Client: A tryptophan on this target has several binder side chains gathered around it. The protein is a putative tRNA (cytidine(34)-2'-O)-methyltransferase from Acidaminococcaceae, and the binder is a 69-residue minibinder.

Target: MHIVLYQPEIPANTGNVVRLCAVTGCHLHLIRPLGFSTDDRQLKRAGLDYWHLLTIDYWDDIRELFEAYEDSPKFFLTSKASKGYTEVHYDSESLLVFGRETSGLPDWIHEEFPDQCLRIPMIPDPKARCLNLSNAVAVVTYEAFRQQPDFGGLSLTPTFHSGKLNSQYES

Starting binder: RRRYRLVLLVSGADVVLLGARAERDDGGSDEEDRRIIEEYVRFVRTALEAADEEERRRRRRRGDDDDDQ

Here is the predicted structure of the unmutated complex.
């Protein structure tokens, strides 16, 4: 599956999504501009931890992503939608698209894809806020996996490697 | 227009670039592409460090000083 972040603004949210993609095998797509600057930091030299493979694409314009994935199902998470995120069918090629933390997705997406905009249900309280971006991504991504045969290839069985992951095991 | 694909290894906030590819329909230089790819690697590292720092702040606010959460 593909996770798409439209112009993400908050570093920690993006970092949590990066980790989610790494452990689920999702392909991450980031649409520029990215809303935070980077600082050089000295890396702490530590023993090797378990490493995750990750593929990230960077796009200048989300429309270029849509053209590259023209045949893939696309779903847009927005609090403005009335269709629930569980009311559609996700497949392994689906694009799950999430908006900016402060302003969501641009309005033209709602106009062009009205039947593909989905919401995550919340309590019927006008004070209920939108979910944190990384939580929203996790919720929708795992519903998408749940709908797929064999949970989209995700395992309930622990795996062991030479190394530190689950570091108390020697097998 | 430019598209960059990065393949990374990630552990905590540590990032190792395994490969990168630039896709474009215009002219450009390999040196500029390398600079941009390096910037994107730093972007991922910064995002991961921010997530770790926020998690440490959250644990301290709840009084959970143990490593087991």
């Amino acid at each position: 599956m593909h996770i798409v972040l439209y112009q993400p603004e908050i570093p920690a949210n993006t970092g949590n999504v990066v980790r989610l993609c790494a452990v689920t095998g999702c392909h991450l797509h980031l649409i520029r501009p990215l809303g935070f600057s980077t600082d050089d930091r000295q890396l702490k030299r530590a023993g090797l931890d378990y490493w995750h493979l990750l593929t990230i694409d960077y796009w200048d314009d989300i429309r270029e992503l849509f053209e590259a994935y023209e045949d893939s199902p696309k779903f847009f998470l927005t609090s403005k939608a009335s269709k629930g995120y569980t009311e559609v069918h996700y497949d392994s090629e689906s694009l799950l698209v999430f908006g900016r933390e402060t302003s969501g997705l641009p309005d033209w997406i709602h106009e062009e894809f009205p039947d593909q905009c989905l919401r995550i249900p919340m309590i019927p309280d006008p004070k209920a806020r939108c979910l944190n971006l990384s939580n929203a991504v996790a919720v929708v991504t795992y519903e998408a996996f749940r709908q797929q045969p064999d949970f989209g290839g995700l395992s309930l069985t622990p795996t062991f490697h030479s190394g530190k992951l689950n570091s108390q095991y020697e097998s | 227009r430019r598209r960059y694909r990065l393949v990374l290894l990630v552990s905590g906030a540590d990032v190792v670039l395994l490969g990168a590819r630039a896709e474009r329909d215009d002219g450009g230089s390999d040196e500029e592409d390398r600079r941009i790819i390096e910037e994107y690697v730093r972007f991922v590292r910064t995002a991961l460090e921010a997530a770790d720092e926020e998690e440490r702040r959250r644990r301290r606010r709840r009084g959970d000083d143990d490593d087991d959460q």

How do they meet?

Consultant: That tryptophan is target W51. The binder's first strand runs past it, pairing backbone to backbone with target H52, L54, I56 and Y58, while the binder's helix lies against target T14, V18, F36 and their neighbors. Every structure and every effect on binding here comes from computation, with no experiment behind it.

Client: Each swap is in the binder, and each mutant is compared with the parent sequence, the best so far. What about R to K at position 1, G to Y at position 12 and T to N at position 46?

Consultant: R1 forms salt bridges with target D61 and E64, G12's backbone hydrogen-bonds to target R19, and T46 rests on target T38. Predicted binding is much weaker, and no reliable arrangement emerges. Tyrosine may not suit a loop shaped around glycine, but the swaps cannot be judged separately.

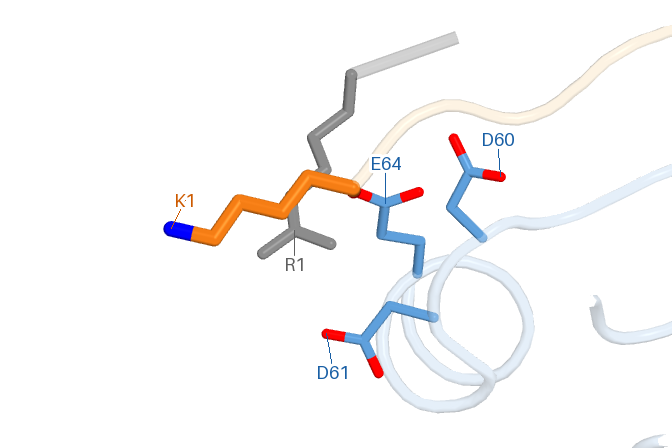
R to K at position 1 near target D60, D61 and E64, with the old side chain gray, the new one orange and target residues blue. Only one of the repeated predictions is pictured each time, with dashes for its possible hydrogen bonds; a bond that most other predictions lack is treated as absent in the text.

Client: And L to V at position 48?

Consultant: L48, on the helix, touches target G15, V18 and R19. The mutant is expected to be a weaker binder. Valine keeps only target V18, so leucine's extra reach probably matters for covering this patch.

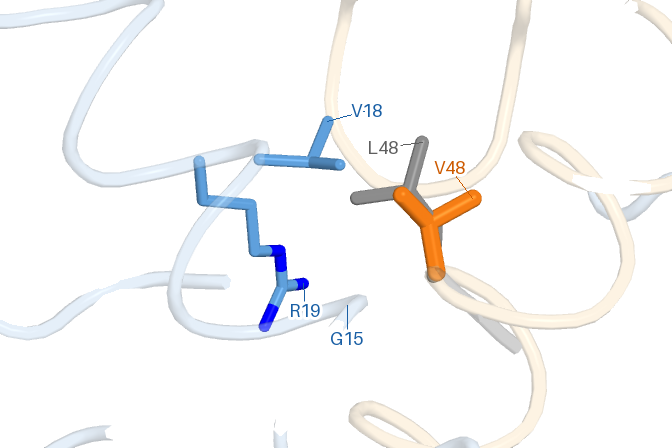
L to V at position 48, with target G15, V18 and R19.

Client: Take R to M at position 2, R to K at position 3 and L to W at position 6.

Consultant: All sit in the first strand. R2's backbone bonds to target D60, R3 pairs with target D57 and lies on target W59, and L6 bonds to target I56's backbone while touching target Y58. This mutant is far less likely to bind, by the model, and its placement is uncertain. A bulky tryptophan could disturb the strand pairing, though the other swaps may contribute.

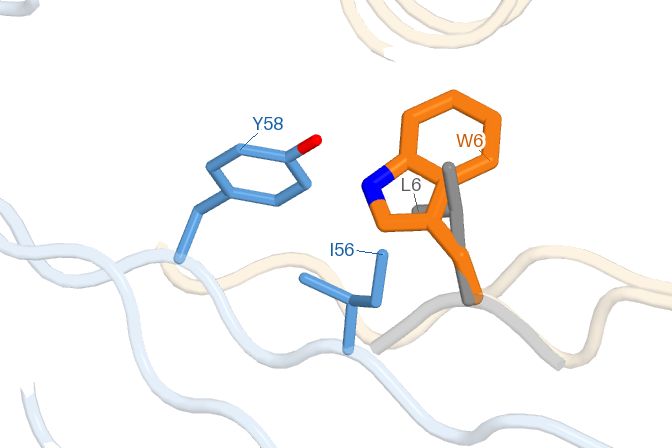
L to W at position 6, beside target I56 and Y58.

Client: What does V to K at position 16 do?

Consultant: V16, in the second strand, lies against target W51. The swap is computed to be favorable and joins the parent sequence. K16 still touches that ring, while binder R1 gains a salt bridge to target E67 and binder R2 a backbone hydrogen bond to target R32. Lysine's long chain can lie along an aromatic face with its charge in water, which may suit this spot, but the contacts do not settle the cause.

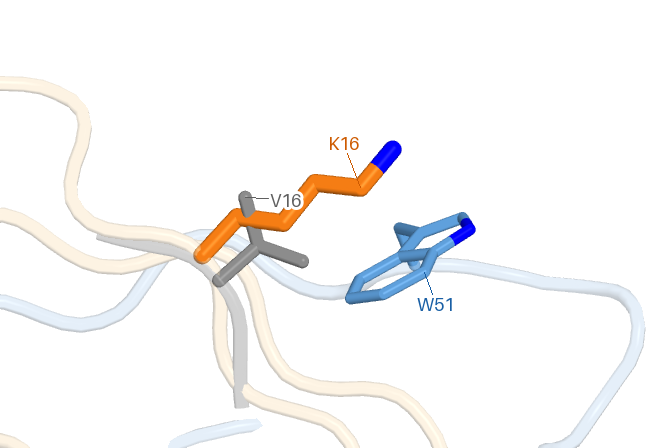
V to K at position 16, beside target W51.

Client: How about S to F at position 11?

Consultant: S11 ends the first strand, hydrogen-bonding to target Y50's backbone and touching target W51. Predicted binding is much weaker. Phenylalanine touches both target rings but loses the hydrogen bond, and binder R2 lets go of target R32. Aromatic contact apparently cannot replace a polar group facing this loop's backbone.

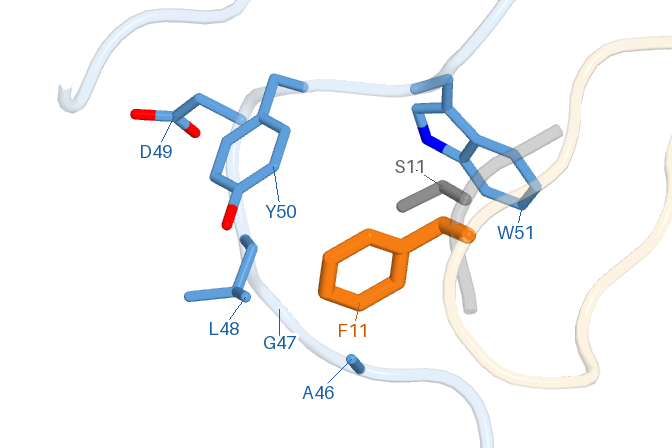
S to F at position 11, with the target stretch from A46 to W51.

Client: Suppose we combine Y to P at position 40, D to Y at position 52 and R to W at position 56.

Consultant: These are helix positions. Y40 touches and hydrogen-bonds to target R32 and Y58, D52 forms a salt bridge with target R19, and R56 has no lasting partner. The combination is expected to hurt badly. P40 keeps target Y58 but loses target R32, Y52 trades the salt bridge for a hydrogen bond and packing, and W56 only grazes target R45. Binder G12 also loses target R19. The lost polar contacts or proline's strain on the helix could be responsible.

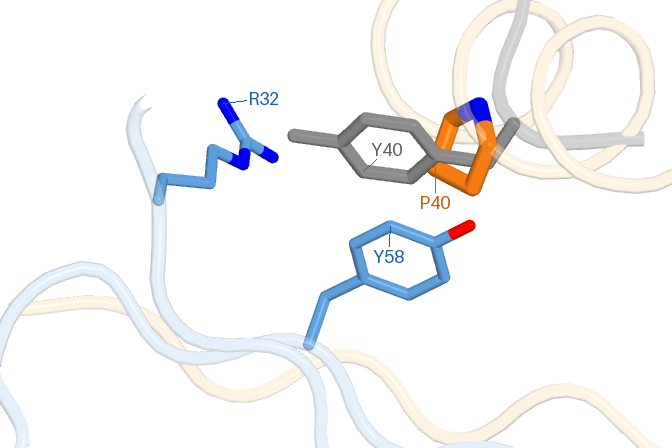
Y to P at position 40, with target R32 and Y58.

Client: What of R to H at position 2, A to F at position 13 and A to P at position 47?

Consultant: R2 bonds to target R32 and D60, the loop residue A13 brushes target R19, and A47 nestles against target T14 and F36. The mutant is expected to be a far weaker binder, with no dependable docking. Proline within the contact helix is a plausible cause, since it breaks backbone hydrogen bonding, but it is not tested alone.

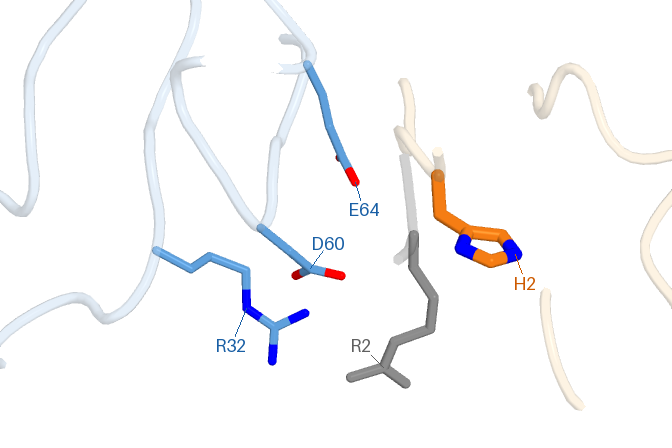
R to H at position 2, near target R32, D60 and E64.

Client: Consider S to N at position 11, E to Q at position 49 and D to P at position 65.

Consultant: S11 has its bond to target Y50's backbone, E49 on the helix touches target L43, and D65 sits in the tail without a steady partner. Predicted binding is stronger, so all three enter the parent sequence. N11 hydrogen-bonds to target L48's backbone and touches target Y50 and W51. Q49 stays on target L43, and P65 remains free. Binder T46 gains target D39, while binder R1 and R2 lose target E67 and R32. Asparagine may offer both the ring contact of phenylalanine and the polarity of serine, but the credit belongs to the set.

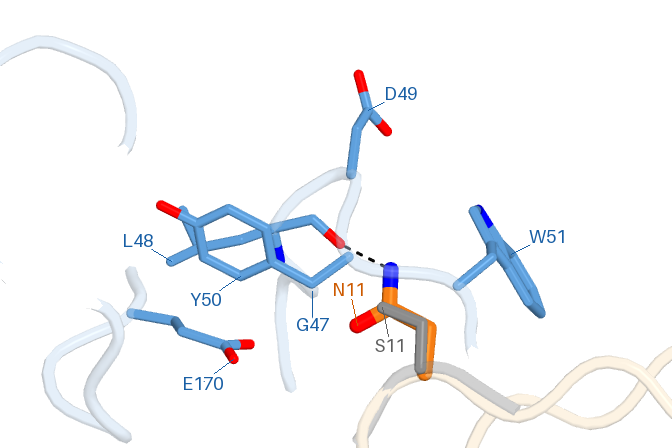
S to N at position 11, with target G47 through W51 and E170.

Client: And V to A at position 10?

Consultant: V10 pairs with target H52's backbone and rests its side chain on target L54. The swap is computed to be strongly unfavorable. Alanine keeps the backbone bond but no longer reaches target L54. Binder A13 and D14 pick up target L43 and R45, and binder R2 loses target D60, suggesting a shifted fit. The strand seems to need a larger nonpolar side chain here.

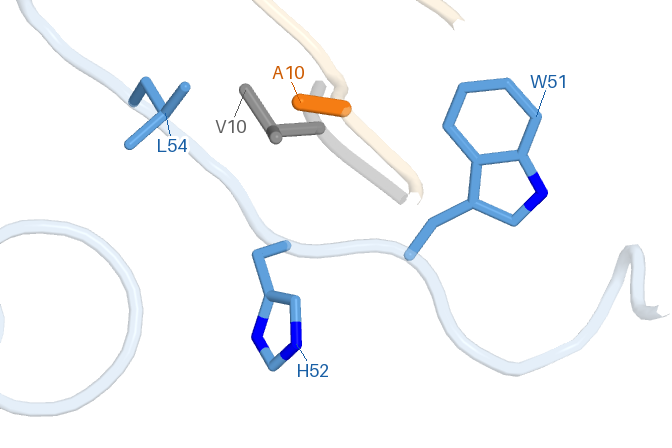
V to A at position 10, with target W51, H52 and L54.

Client: What happens with R to L at position 1, R to Q at position 5 and L to V at position 9?

Consultant: R1 lies against target D60 and E64. R5 touches target T55, forms a salt bridge with target D57 and hydrogen-bonds to target Y69, while L9 covers target W51 and L53. This mutant is less likely to bind, by the model. L1 hardly meets its neighbors, Q5 has only a neutral hydrogen bond to target D57 and loses target Y69, and V9 adds target H52. Binder V7 and V10 slip off target L53 and L54. Lost charge pairing and looser packing may both count, despite a new salt bridge from binder R2 to target D60.

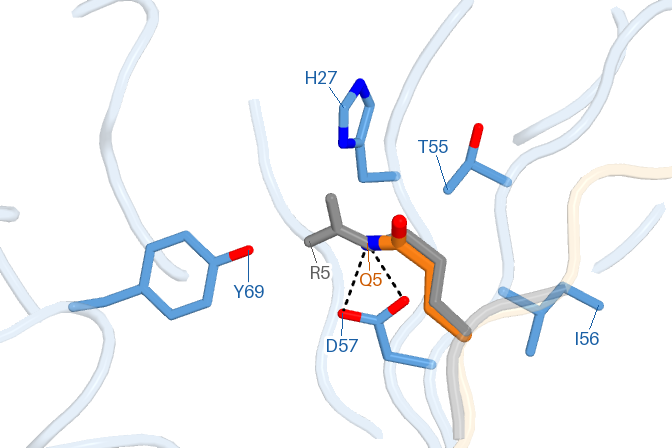
R to Q at position 5, with target H27, T55, I56, D57 and Y69.

Client: How does E to A at position 53 fare?

Consultant: E53, on the helix, forms a salt bridge with target R41. Predicted binding is about the same, and the parent sequence stays. Alanine has no steady contact, so the bridge seems dispensable, as water-exposed ones often are.

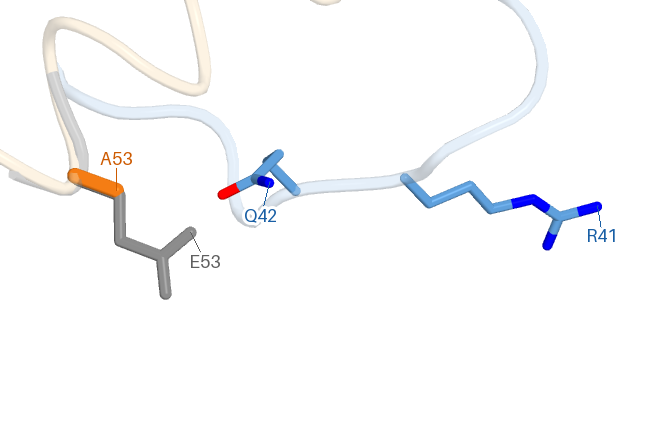
E to A at position 53, near target R41 and Q42.

Client: What about V to Q at position 15?

Consultant: V15, in the second strand, only skims target W51. The swap is expected to hurt greatly, and the model finds no trustworthy placement. So light a contact does not explain that. Valine favors strands and may support the binder's own fold.

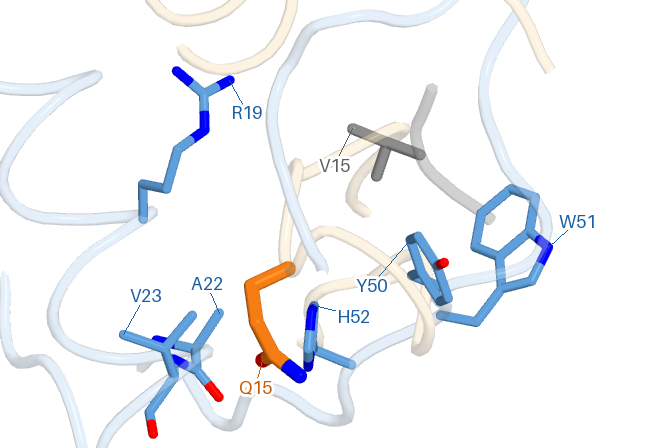
V to Q at position 15, laid onto the parent's pose near target R19, A22, V23, Y50, W51 and H52.

Client: And E to L at position 53?

Consultant: This again replaces the glutamate paired with target R41. The swap is computed to be neutral and is not kept. Leucine finds no lasting partner. Binder R56 now touches target R45, while binder G12 and T46 lose target R19 and D39. As with alanine, the position appears to contribute little.

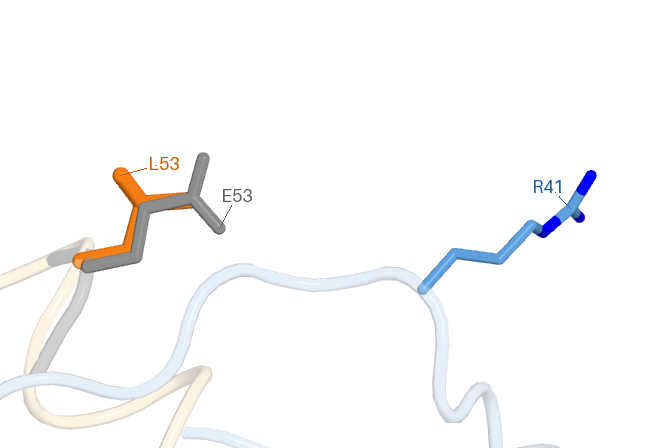
E to L at position 53, near target R41.

Client: What does D to E at position 52 do?

Consultant: D52 now forms salt bridges with target R19 and R45. The mutant is about as likely to bind, by the model, so D52 stays. Glutamate keeps both bridges and leans on target R45, while binder G12 loses its bond to target R19. Either length of acid seems to serve.

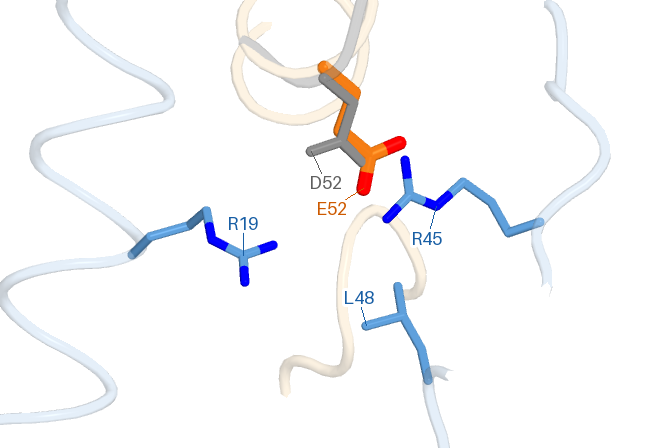
D to E at position 52, with target R19, R45 and L48.

Client: How about E to R at position 55?

Consultant: E55 is a helix residue with no regular target contact. Predicted binding is essentially unchanged, and the swap is not carried forward. Arginine hydrogen-bonds to target N16 and pairs with target E170, but approaches the positive target R19, which loses its bond to binder G12. Gains and costs may cancel.

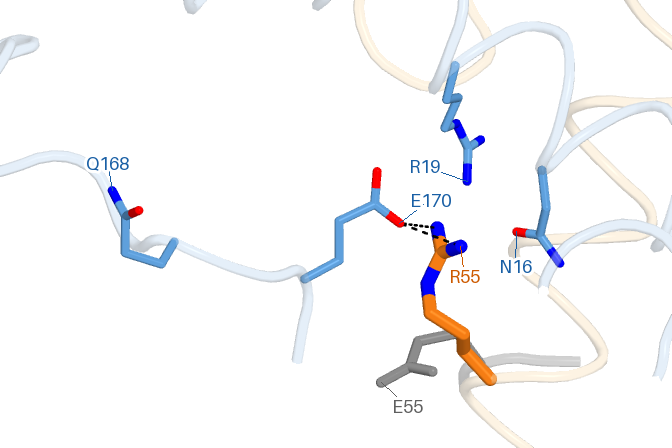
E to R at position 55, with target N16, R19, Q168 and E170.

Client: Take V to Y at position 44.

Consultant: V44, on the helix, lightly touches target V18, I56 and Y58. The mutant is expected to be a much weaker binder, with no settled pose. Light contact need not mean spare room, and tyrosine probably crowds the space where helix and strand meet the target.

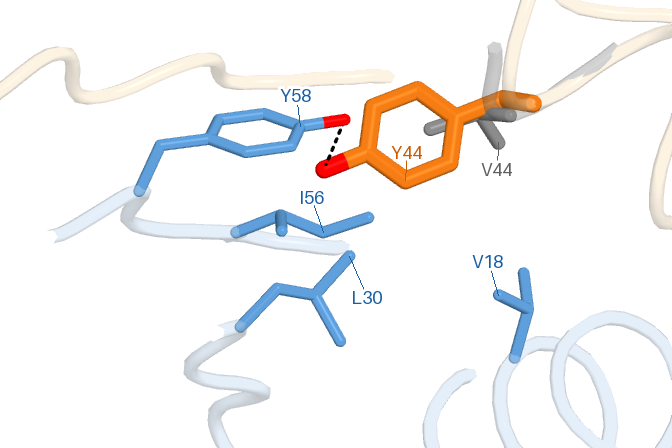
V to Y at position 44, among target V18, L30, I56 and Y58.

Client: And V to I at position 10?

Consultant: V10 holds target H52 by its backbone and target L54 by its side chain. The swap is expected neither to help nor to hurt, so valine stays. Isoleucine keeps both contacts. Set beside alanine, this suggests that reaching target L54 matters and further bulk adds nothing.

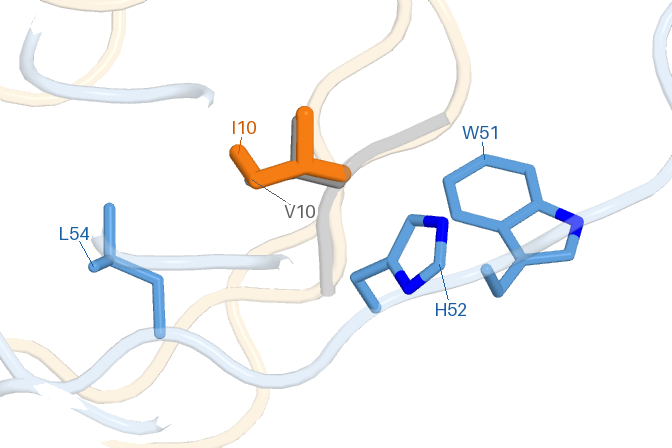
V to I at position 10, with target W51, H52 and L54.

Client: Which design comes out best overall?

Consultant: The one carrying V to K at position 16, S to N at position 11, E to Q at position 49 and D to P at position 65. Its predicted binding is far stronger than the starting binder's, and its modelled interface is confident.

Final binder: RRRYRLVLLVNGADVKLLGARAERDDGGSDEEDRRIIEEYVRFVRTALQAADEEERRRRRRRGDPDDDQ

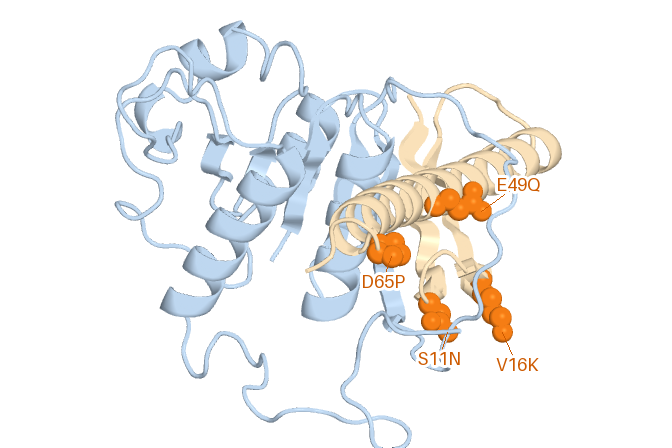
The whole final complex, with the target pale blue, the binder pale orange and side chains that differ from the start as orange spheres.

Client: So what does this target want from a binder?

Consultant: The predictions favor a strand paired along target H52 to Y58, with valine or isoleucine at binder position 10 to reach target L54. Around target W51 they favor lysine at binder position 16 and a small polar side chain at 11 that bonds to the loop's backbone. Binder R3 and R5 face target D57, though their worth is never isolated.

On the binder's helix, the favored design keeps F43 against target L30, F36 and Y58, leucine at 48 across target G15, V18 and R19, and an acid at 52 between target R19 and R45. Binder positions 53 and 55 tolerate the changes tried.

The predictions disfavor shortening binder positions 10 or 48, phenylalanine at 11, glutamine at 15 and tyrosine at 44. Proline in the binder's helix and large aromatics at its positions 6, 12 or 13 also look risky, although those appear only alongside other swaps.